The target is an MmcQ/YjbR family DNA-binding protein: MTPDDVAAHAESLAGVKRKGTEARPAWYVRDRLVVRLDDPNTLVVRVPLERREALVARHPETFGVPPRMEAHHKVEAYLDVADARAVREAIDLAWQMQRH

The starting binder is a 124-residue nanobody: EVQLVESGGGLVQPGGSLRLSCAASGFTISSNFMSWVRQAPGKGLEWIGRIKRGGYTDYNPSLKSLVTISRDNSKNTLYLQMNSLRAEDTATYYCAKERGYFLPSSGEYYFAYWGQGTTVTVSS

Here is the predicted structure of the unmutated complex.
Amino acid sequence: MTPDDVAAHAESLAGVKRKGTEARPAWYVRDRLVVRLDDPNTLVVRVPLERREALVARHPETFGVPPRMEAHHKVEAYLDVADARAVREAIDLAWQMQRH
Amino acid sequence: EVQLVESGGGLVQPGGSLRLSCAASGFTISSNFMSWVRQAPGKGLEWIGRIKRGGYTDYNPSLKSLVTISRDNSKNTLYLQMNSLRAEDTATYYCAKERGYFLPSSGEYYFAYWGQGTTVTVSS
């Protein structure tokens, strides 16, 4: 999965706007973060804590939660090894959460 | 079988610089996420930063201006460069191999393997 694949998916969602820099783009809906690219291989996706453990357990190579994110409604996704469908589903969940 | 050996610690004056090394064996560091963490006397563990499989780094925001993580894949060795050291940087420094994910319900398994540490003392 590539950064361009992420951009295409995020920008297909209603009300999503690209922000950030060329090197570290981010996508927002209603001024709330949906997903950002921290580097060409690392995404951060806004997910509810109650849903995050299931995402990691089902796709342990795609998703990670470093200790600094434990208390935050966020998950990392690693594009170099990702299940692309799982990443798109996580972005859709983030968009659903943030657009309300 | 997996081993991580930190070295390069010692006594350094305030304002000084130091480079720590971590020699890895039993696995390939370039195929893994590798972290540096530290523990000051009487304190908990503090994450310093990591280098990812693709070579990208990220850092604890409070330390980002003071530290640089790099690696030499041909020597299977991880480095931590520290600059402008202060007394509060006195700690035991560890390199760690990440598991690749963290399951918060289990709490304690993000770092799969740790070195024994190398001690840095910043003192006049």
């Amino acid at each position: 999965m590539t950064p361009d694949d992420v951009a295409a998916h995020a920008e297909s969602l209603a009300g999503v706007k690209r922000k950030g820099t060329e090197a570290r783009p981010a996508w927002y809906v209603r001024d709330r973060l949906v997903v950002r690219l921290d580097d060409p291989n690392t995404l951060v996706v806004r997910v509810p804590l109650e849903r995050r453990e299931a995402l990691v357990a089902r796709h342990p190579e795609t998703f990670g939660v470093p200790p600094r994110m434990e208390a935050h409604h966020k998950v990392e996704a690693y594009l170099d090894v990702a299940d692309a469908r799982a990443v798109r589903e996580a972005i859709d969940l983030a968009w659903q959460m943030q657009r309300h | 079988e997996v081993q991580l050996v930190e070295s390069g610690g010692g006594l350094v004056q305030p304002g000084g610089s130091l480079r720590l090394s971590c020699a890895a064996s039993g696995f390939t560091i370039s195929s893994n996420f590798m972290s540096w963490v530290r523990q000051a006397p009487g304190k908990g563990l503090e994450w310093i930063g990591r280098i990812k499989r693709g070579g990208y780094t990220d850092y604890n925001p409070s330390l980002k201006s003071l530290v640089t993580i790099s690696r030499d894949n041909s020597k299977n060795t991880l480095y931590l460069q520290m600059n402008s050291l202060r007394a509060e940087d006195t700690a035991t420094y560890y390199c760690a191999k990440e598991r690749g994910y963290f399951l918060p319900s289990s709490g304690e398994y993000y770092f799969a393997y740790w070195g024994q540490g190398t001690t840095v003392t910043v003192s006049s």

Residues are numbered sequentially along each chain, without an antibody scheme. One side of the site is charged: the binder's CDR2 residues R50, K52, R53 and D58 form salt bridges with the target's E76, D39, D80 and R68, respectively. The other side is more hydrophobic, with CDR3 lying over the target's V56, P60, V65, P66 and P67.

All structures and binding effects here come from computation, not experiment. Each set of swaps is made in the best binder so far, the working design, and compared with it.

## Design 1: moving a CDR3 glycine

G100→Q/F102→G leaves computed binding about the same. The binder loses the F102 ring that rests on the target's V65 and E70, but G102 makes backbone hydrogen bonds to the target's P60 and F63. Q100 finds no lasting partner. Gains and losses may cancel, and the starting sequence remains the working design.

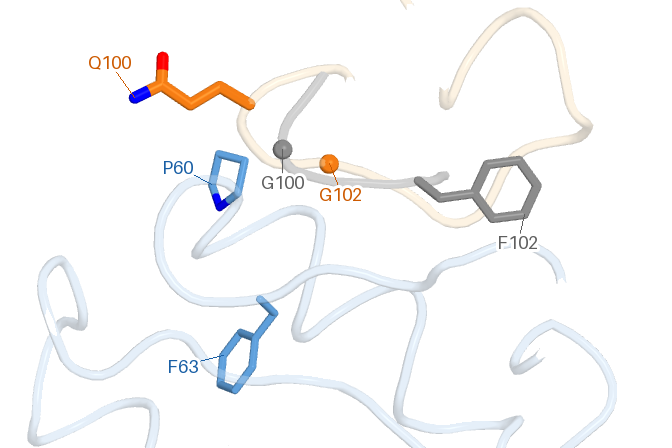
G100→Q/F102→G near target P60 and F63, with the old binder overlaid on the new pose, old side chains gray, new ones orange and target residues blue. The close-ups each come from a single predicted structure, whose polar contacts are dashed; the text goes by what most predictions agree on, which may be fewer bonds.

## Design 2: three smaller side chains

R50→G/Y56→N/F102→A is predicted to bind far worse and is dropped. No reliable binding position emerges, so only the old contacts offer clues. Binder R50 pairs with target E76, Y56 covers target D39 and P40, and F102 meets target V65 and E70. Trimming all three probably removes too much support.

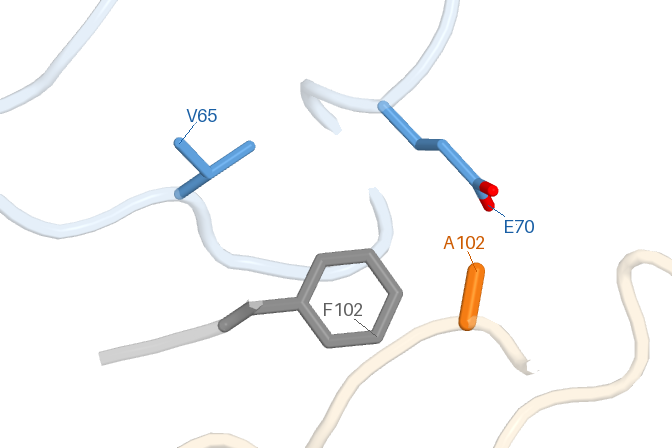
F102→A beside target V65 and E70, with the variant overlaid on the earlier pose.

## Design 3: two hydroxyls in CDR3

With G100→S/L103→Y, the modelled interface improves. Where L103 rests on the target's V56, the larger tyrosine also reaches its neighbor A57. S100 only grazes target P60, and binder P104 takes over from F102 against target V65. Broader coverage of this hydrophobic patch may explain the gain. Both swaps enter the working design.

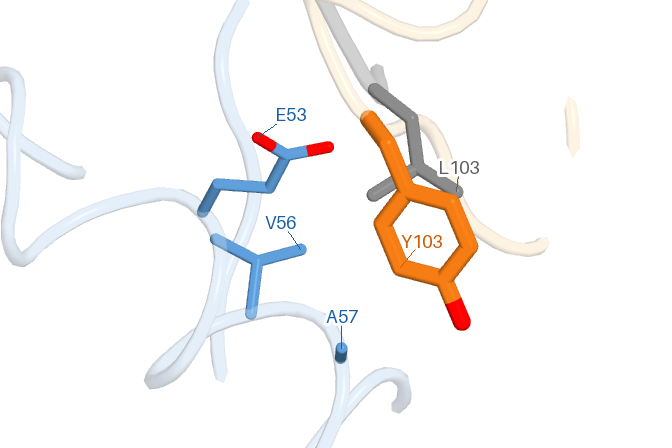
L103→Y with target E53, V56 and A57.

## Design 4: a tyrosine in, a tyrosine out

Computed binding goes down sharply with R53→Y/Y101→N, so neither is kept. The variant cannot be placed on the target with confidence. Tyrosine lacks the charge behind R53's salt bridge to target D80, and asparagine offers target P60 less surface than Y101 does. Either loss could matter.

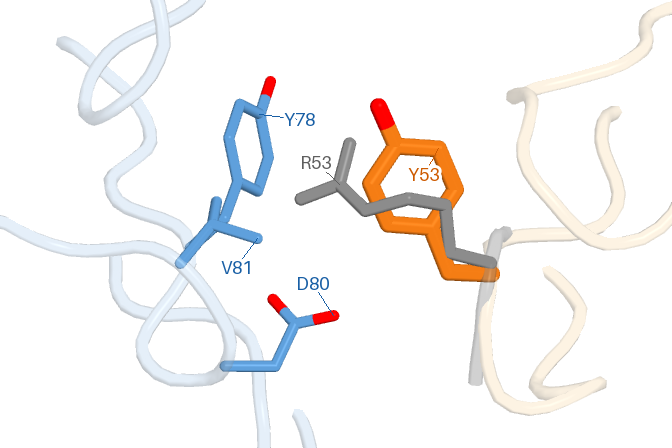
R53→Y near target Y78, D80 and V81, with the variant overlaid on the earlier pose.

## Design 5: positions 54 and 102

G54→L/F102→G is predicted to bind better. Leucine turns an idle position into one that leans on the target's N41 and D80, and binder Y56 now reaches N41 too. Position 102 trades contact with target E70 for a backbone hydrogen bond to target P60, while binder S105 loses its hydrogen bond to target E53.

Since F102→G also appears in the neutral design 1, leucine is a tempting explanation, but the other residues differ too much to be sure. Both swaps carry forward.

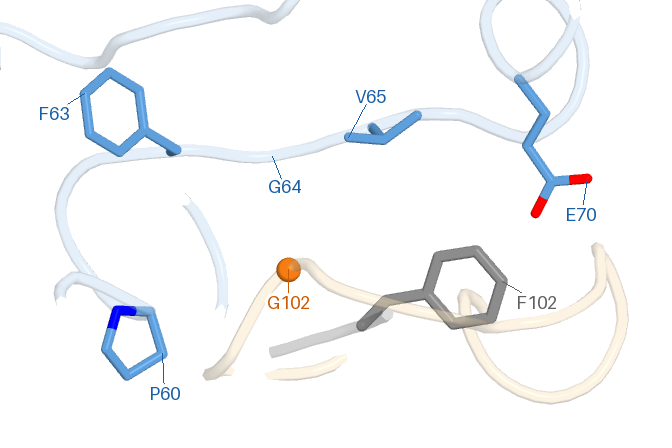
F102→G among target P60, F63, G64, V65 and E70.

## Design 6: histidine and lysine in CDR2

The modelled interaction gets much weaker with L54→H/D58→K. H54 keeps leucine's contacts and adds a hydrogen bond to target D80. The charge reversal at 58, however, breaks the salt bridge to target R68. The binder shifts, leaving K58 paired with target D38 but close to the positive target R36. The new bonds apparently cannot make up for the old arrangement, and the working design stands.

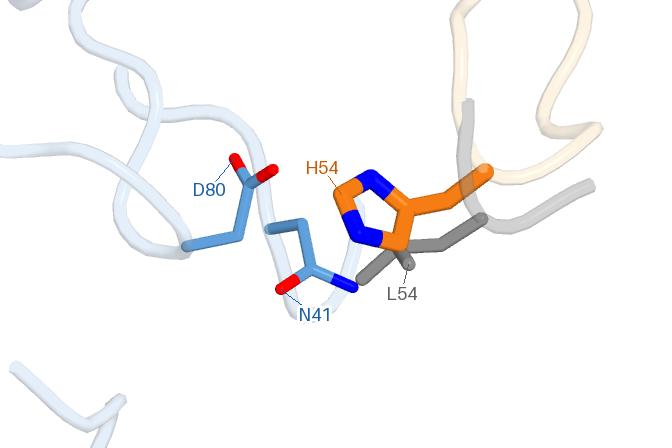
L54→H beside target N41 and D80.

## Design 7: valines for tyrosines

Y103→V/Y110→V is predicted to be harmful and is set aside. V103 no longer rests on target V56, and V110 gives up the tyrosine's hold on target V65, P66 and P67. The binder shifts, bringing its Y109 onto P67. Aromatic rings sit well against prolines, and valine is probably too short to cover the same ground.

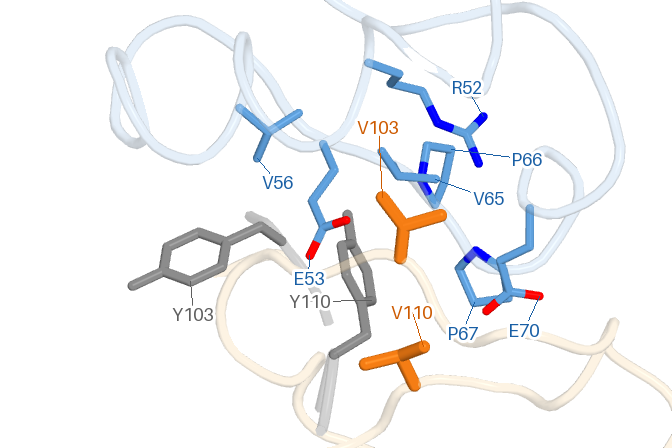
Y103→V/Y110→V with target residues including V56, V65, P66 and P67.

## Design 8: positions 52 and 103

After K52→S/Y103→L, the modelled interface deteriorates badly. With no dependable structure for the variant, the explanation is a guess from the old one. Serine cannot reproduce K52's salt bridge to target D39 and may not reach its hydrogen-bond partner, target T42. Leucine at 103 allows a defined complex in the starting binder, so suspicion falls more on position 52. Neither swap stays.

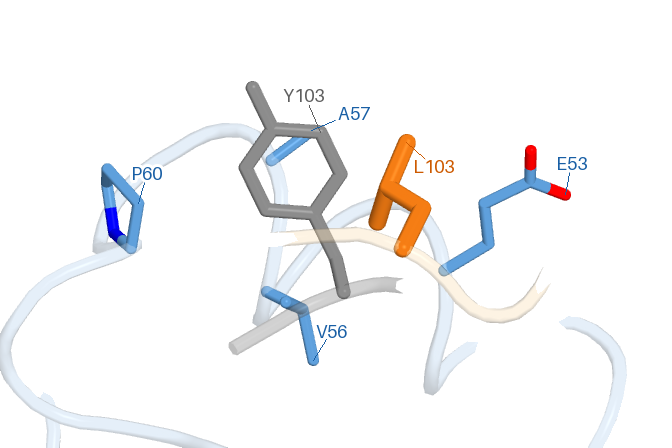
Y103→L with target E53, V56, A57 and P60.

## Design 9: relocating a positive charge

K52→I/S105→T/G107→R sends computed binding far down and is discarded. Again, where the binder sits is uncertain. Isoleucine can make neither of lysine's polar links to target D39 and T42. Binder S105 and G107 only skim the target beforehand, though a bulky arginine replacing glycine could also disturb the loop.

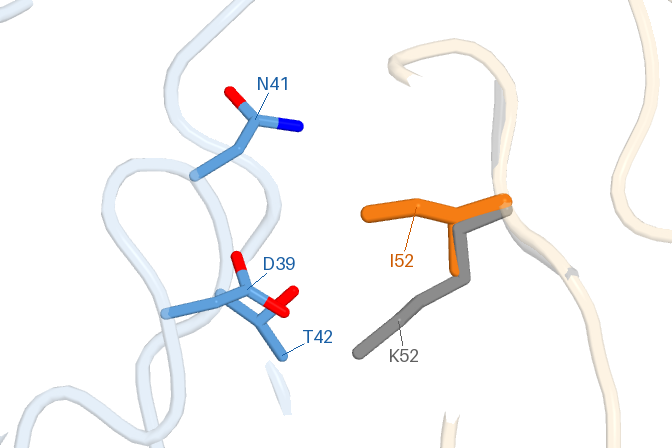
K52→I near target D39, N41 and T42, with the variant overlaid on the earlier pose.

## Design 10: serine and methionine

The R50→S/Y101→M variant is predicted to bind worse. Methionine keeps the contact with target E61, but S50 loses the salt bridge to target E76. As the binder shifts, its K52 leaves target D39 for E76, and its Y110 slips off target V65 and P66. This suggests R50 helps align the interface despite lying near the target's positive R68. The working design is unchanged.

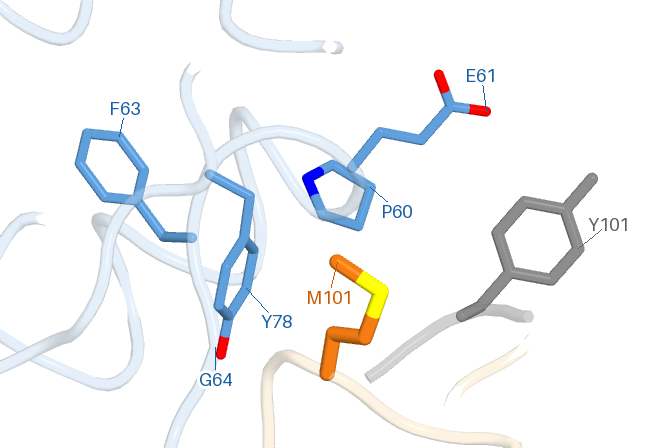
Y101→M near target P60, E61, F63, G64 and Y78, with the old binder overlaid on the new pose.

## Design 11: positions 54 and 103

L54→S/Y103→L makes the modelled interaction far weaker and is not kept. S54 still touches target N41 but loses D80, while position 103 moves from target V56 to E53. The binder's K52, R53 and Y56 also lose contacts with target T42, V81 and N41, respectively. The smaller side chains seem to loosen the fit well beyond their own positions.

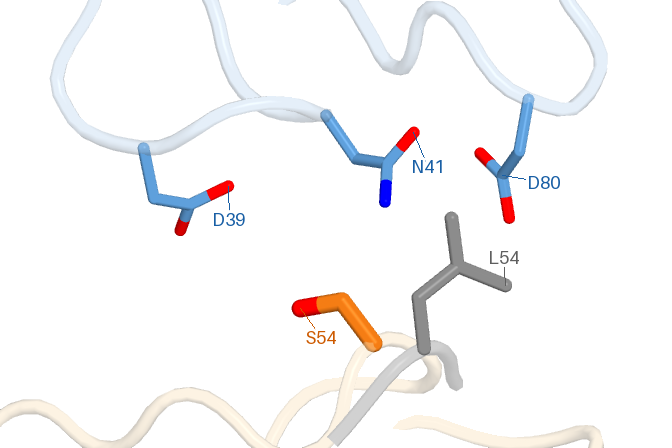
L54→S beside target D39, N41 and D80.

## Design 12: three swaps along CDR3

Computed binding goes up with Y101→K/S105→I/F111→Y. Lysine lies against both P60 and E61 of the target, where tyrosine has only E61. Its positive charge may suit that acidic neighbor, though no salt bridge appears. I105 and Y111, like the residues they replace, hardly meet the target, so contacts say little about their role. All three join the working design.

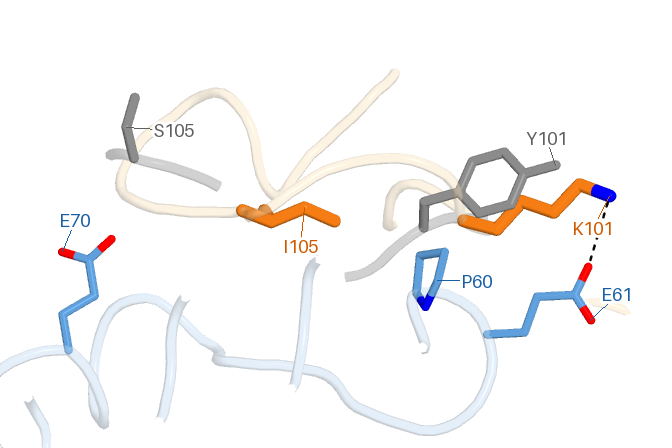
Y101→K and S105→I with target P60, E61 and E70.

## Design 13: three aromatic residues

K101→Y/G102→F/Y111→F, which restores three starting residues, is predicted to be very harmful. Y101 keeps target P60 but loses E61. Yet F102 gains packing against target V65, F111 against target P67, and binder R50 against target P66. The contacts do not explain so large a drop, and more touching surface need not mean better predicted binding. The swaps are dropped.

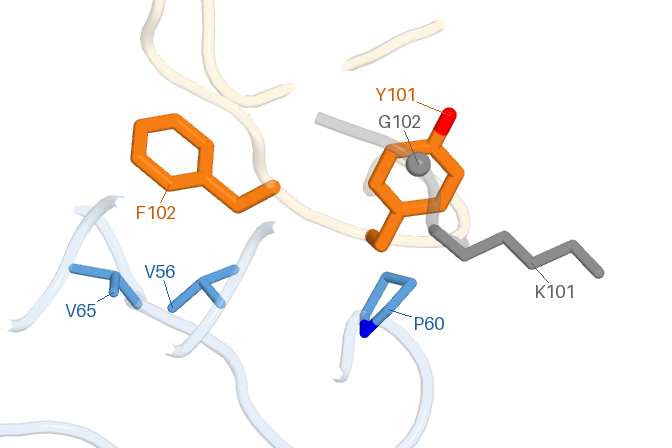
K101→Y and G102→F near target V56, P60 and V65, with the old binder overlaid on the new pose.

## Design 14: revisiting 54 and 102

The modelled interface deteriorates with L54→G/G102→F. Glycine at 54 only brushes target N41, and binder Y56 loses that contact too, while F102 settles against target G64. This reverses design 5 and supports the value of that pair without separating its members. L54 and G102 stay.

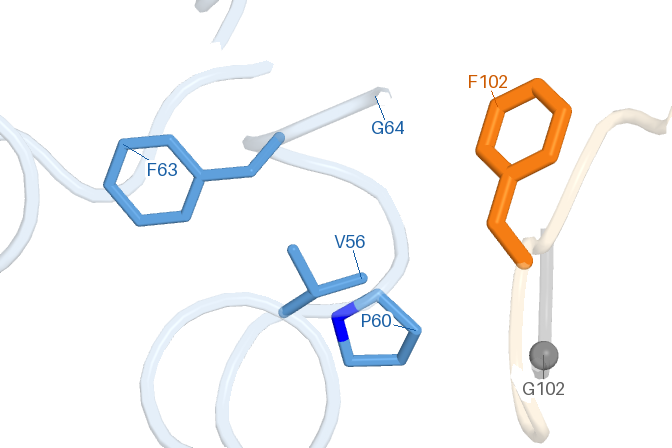
G102→F near target V56, P60, F63 and G64, with the old binder overlaid on the new pose.

## Design 15: CDR1 and the base of CDR3

With F33→H/Y111→L, the nanobody is predicted to bind much worse. Histidine still meets target Y78, and position 111 loses only a glancing touch on target P67. Further off, binder R53 leaves target V81, and binder Y110 leaves target V65 and P66. Perhaps the replaced rings help brace the binding loops. Neither swap is retained.

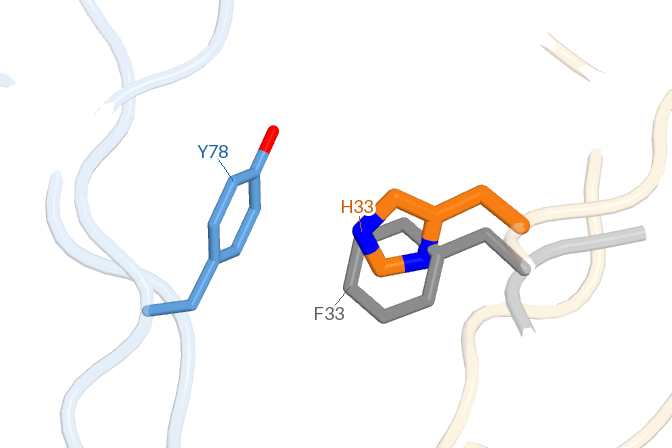
F33→H beside target Y78.

## Design 16: neighbors 101 and 102

For K101→Y/G102→L, the modelled interaction gets weaker, and the working design holds. Tyrosine again keeps target P60 while losing E61, and leucine makes only faint contact with target V65. As in designs 13 and 14, a bulky residue at 102 accompanies a predicted loss, possibly because glycine permits a more favorable loop shape.

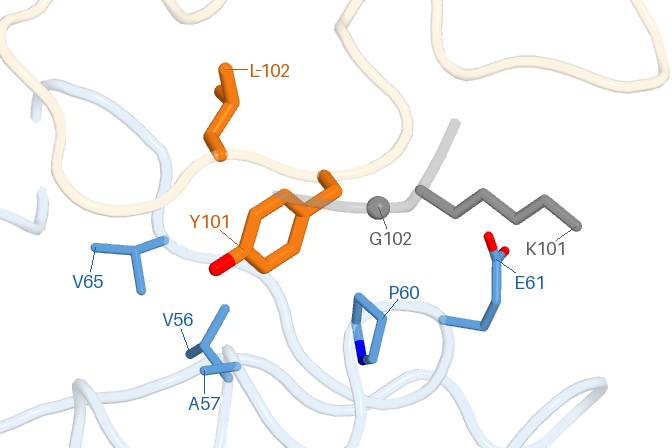
K101→Y/G102→L with target V56, A57, P60, E61 and V65.

## What this target wants

The best binder is design 12, which carries G54→L/G100→S/Y101→K/F102→G/L103→Y/S105→I/F111→Y. It is predicted to bind far better than the start, and its interface is modelled with confidence.

Its sequence is: EVQLVESGGGLVQPGGSLRLSCAASGFTISSNFMSWVRQAPGKGLEWIGRIKRLGYTDYNPSLKSLVTISRDNSKNTLYLQMNSLRAEDTATYYCAKERSKGYPISGEYYYAYWGQGTTVTVSS

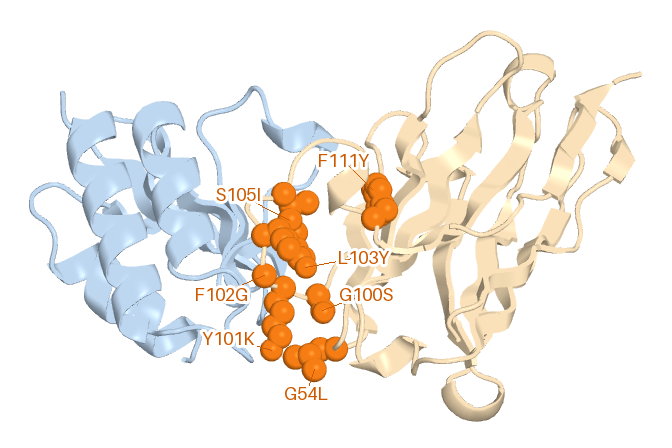
The final complex, with the target pale blue, the binder pale orange and side chains that differ from the start as orange spheres.

No swap is tested alone, so preferences at single positions are inferences. On the charged side, the predictions favor positive binder residues at 50, 52 and 53, facing target E76, D39 and D80, and a negative one at 58, facing target R68. Around them, they favor nonpolar and aromatic packing: binder L54 on target N41, Y56 across target D39 to N41, and F33 on target Y78.

In CDR3, they favor an aromatic ring at 110 over the target's V65, P66 and P67, lysine at 101 beside target P60 and E61, and glycine at 102. Tyrosine also appears preferable at 103, although it is not among the final interface's main contacts.

The changes to avoid, by these predictions, are removing or reversing the CDR2 charges, shrinking the side chains at 54, 103 or 110, and putting bulk back at 102.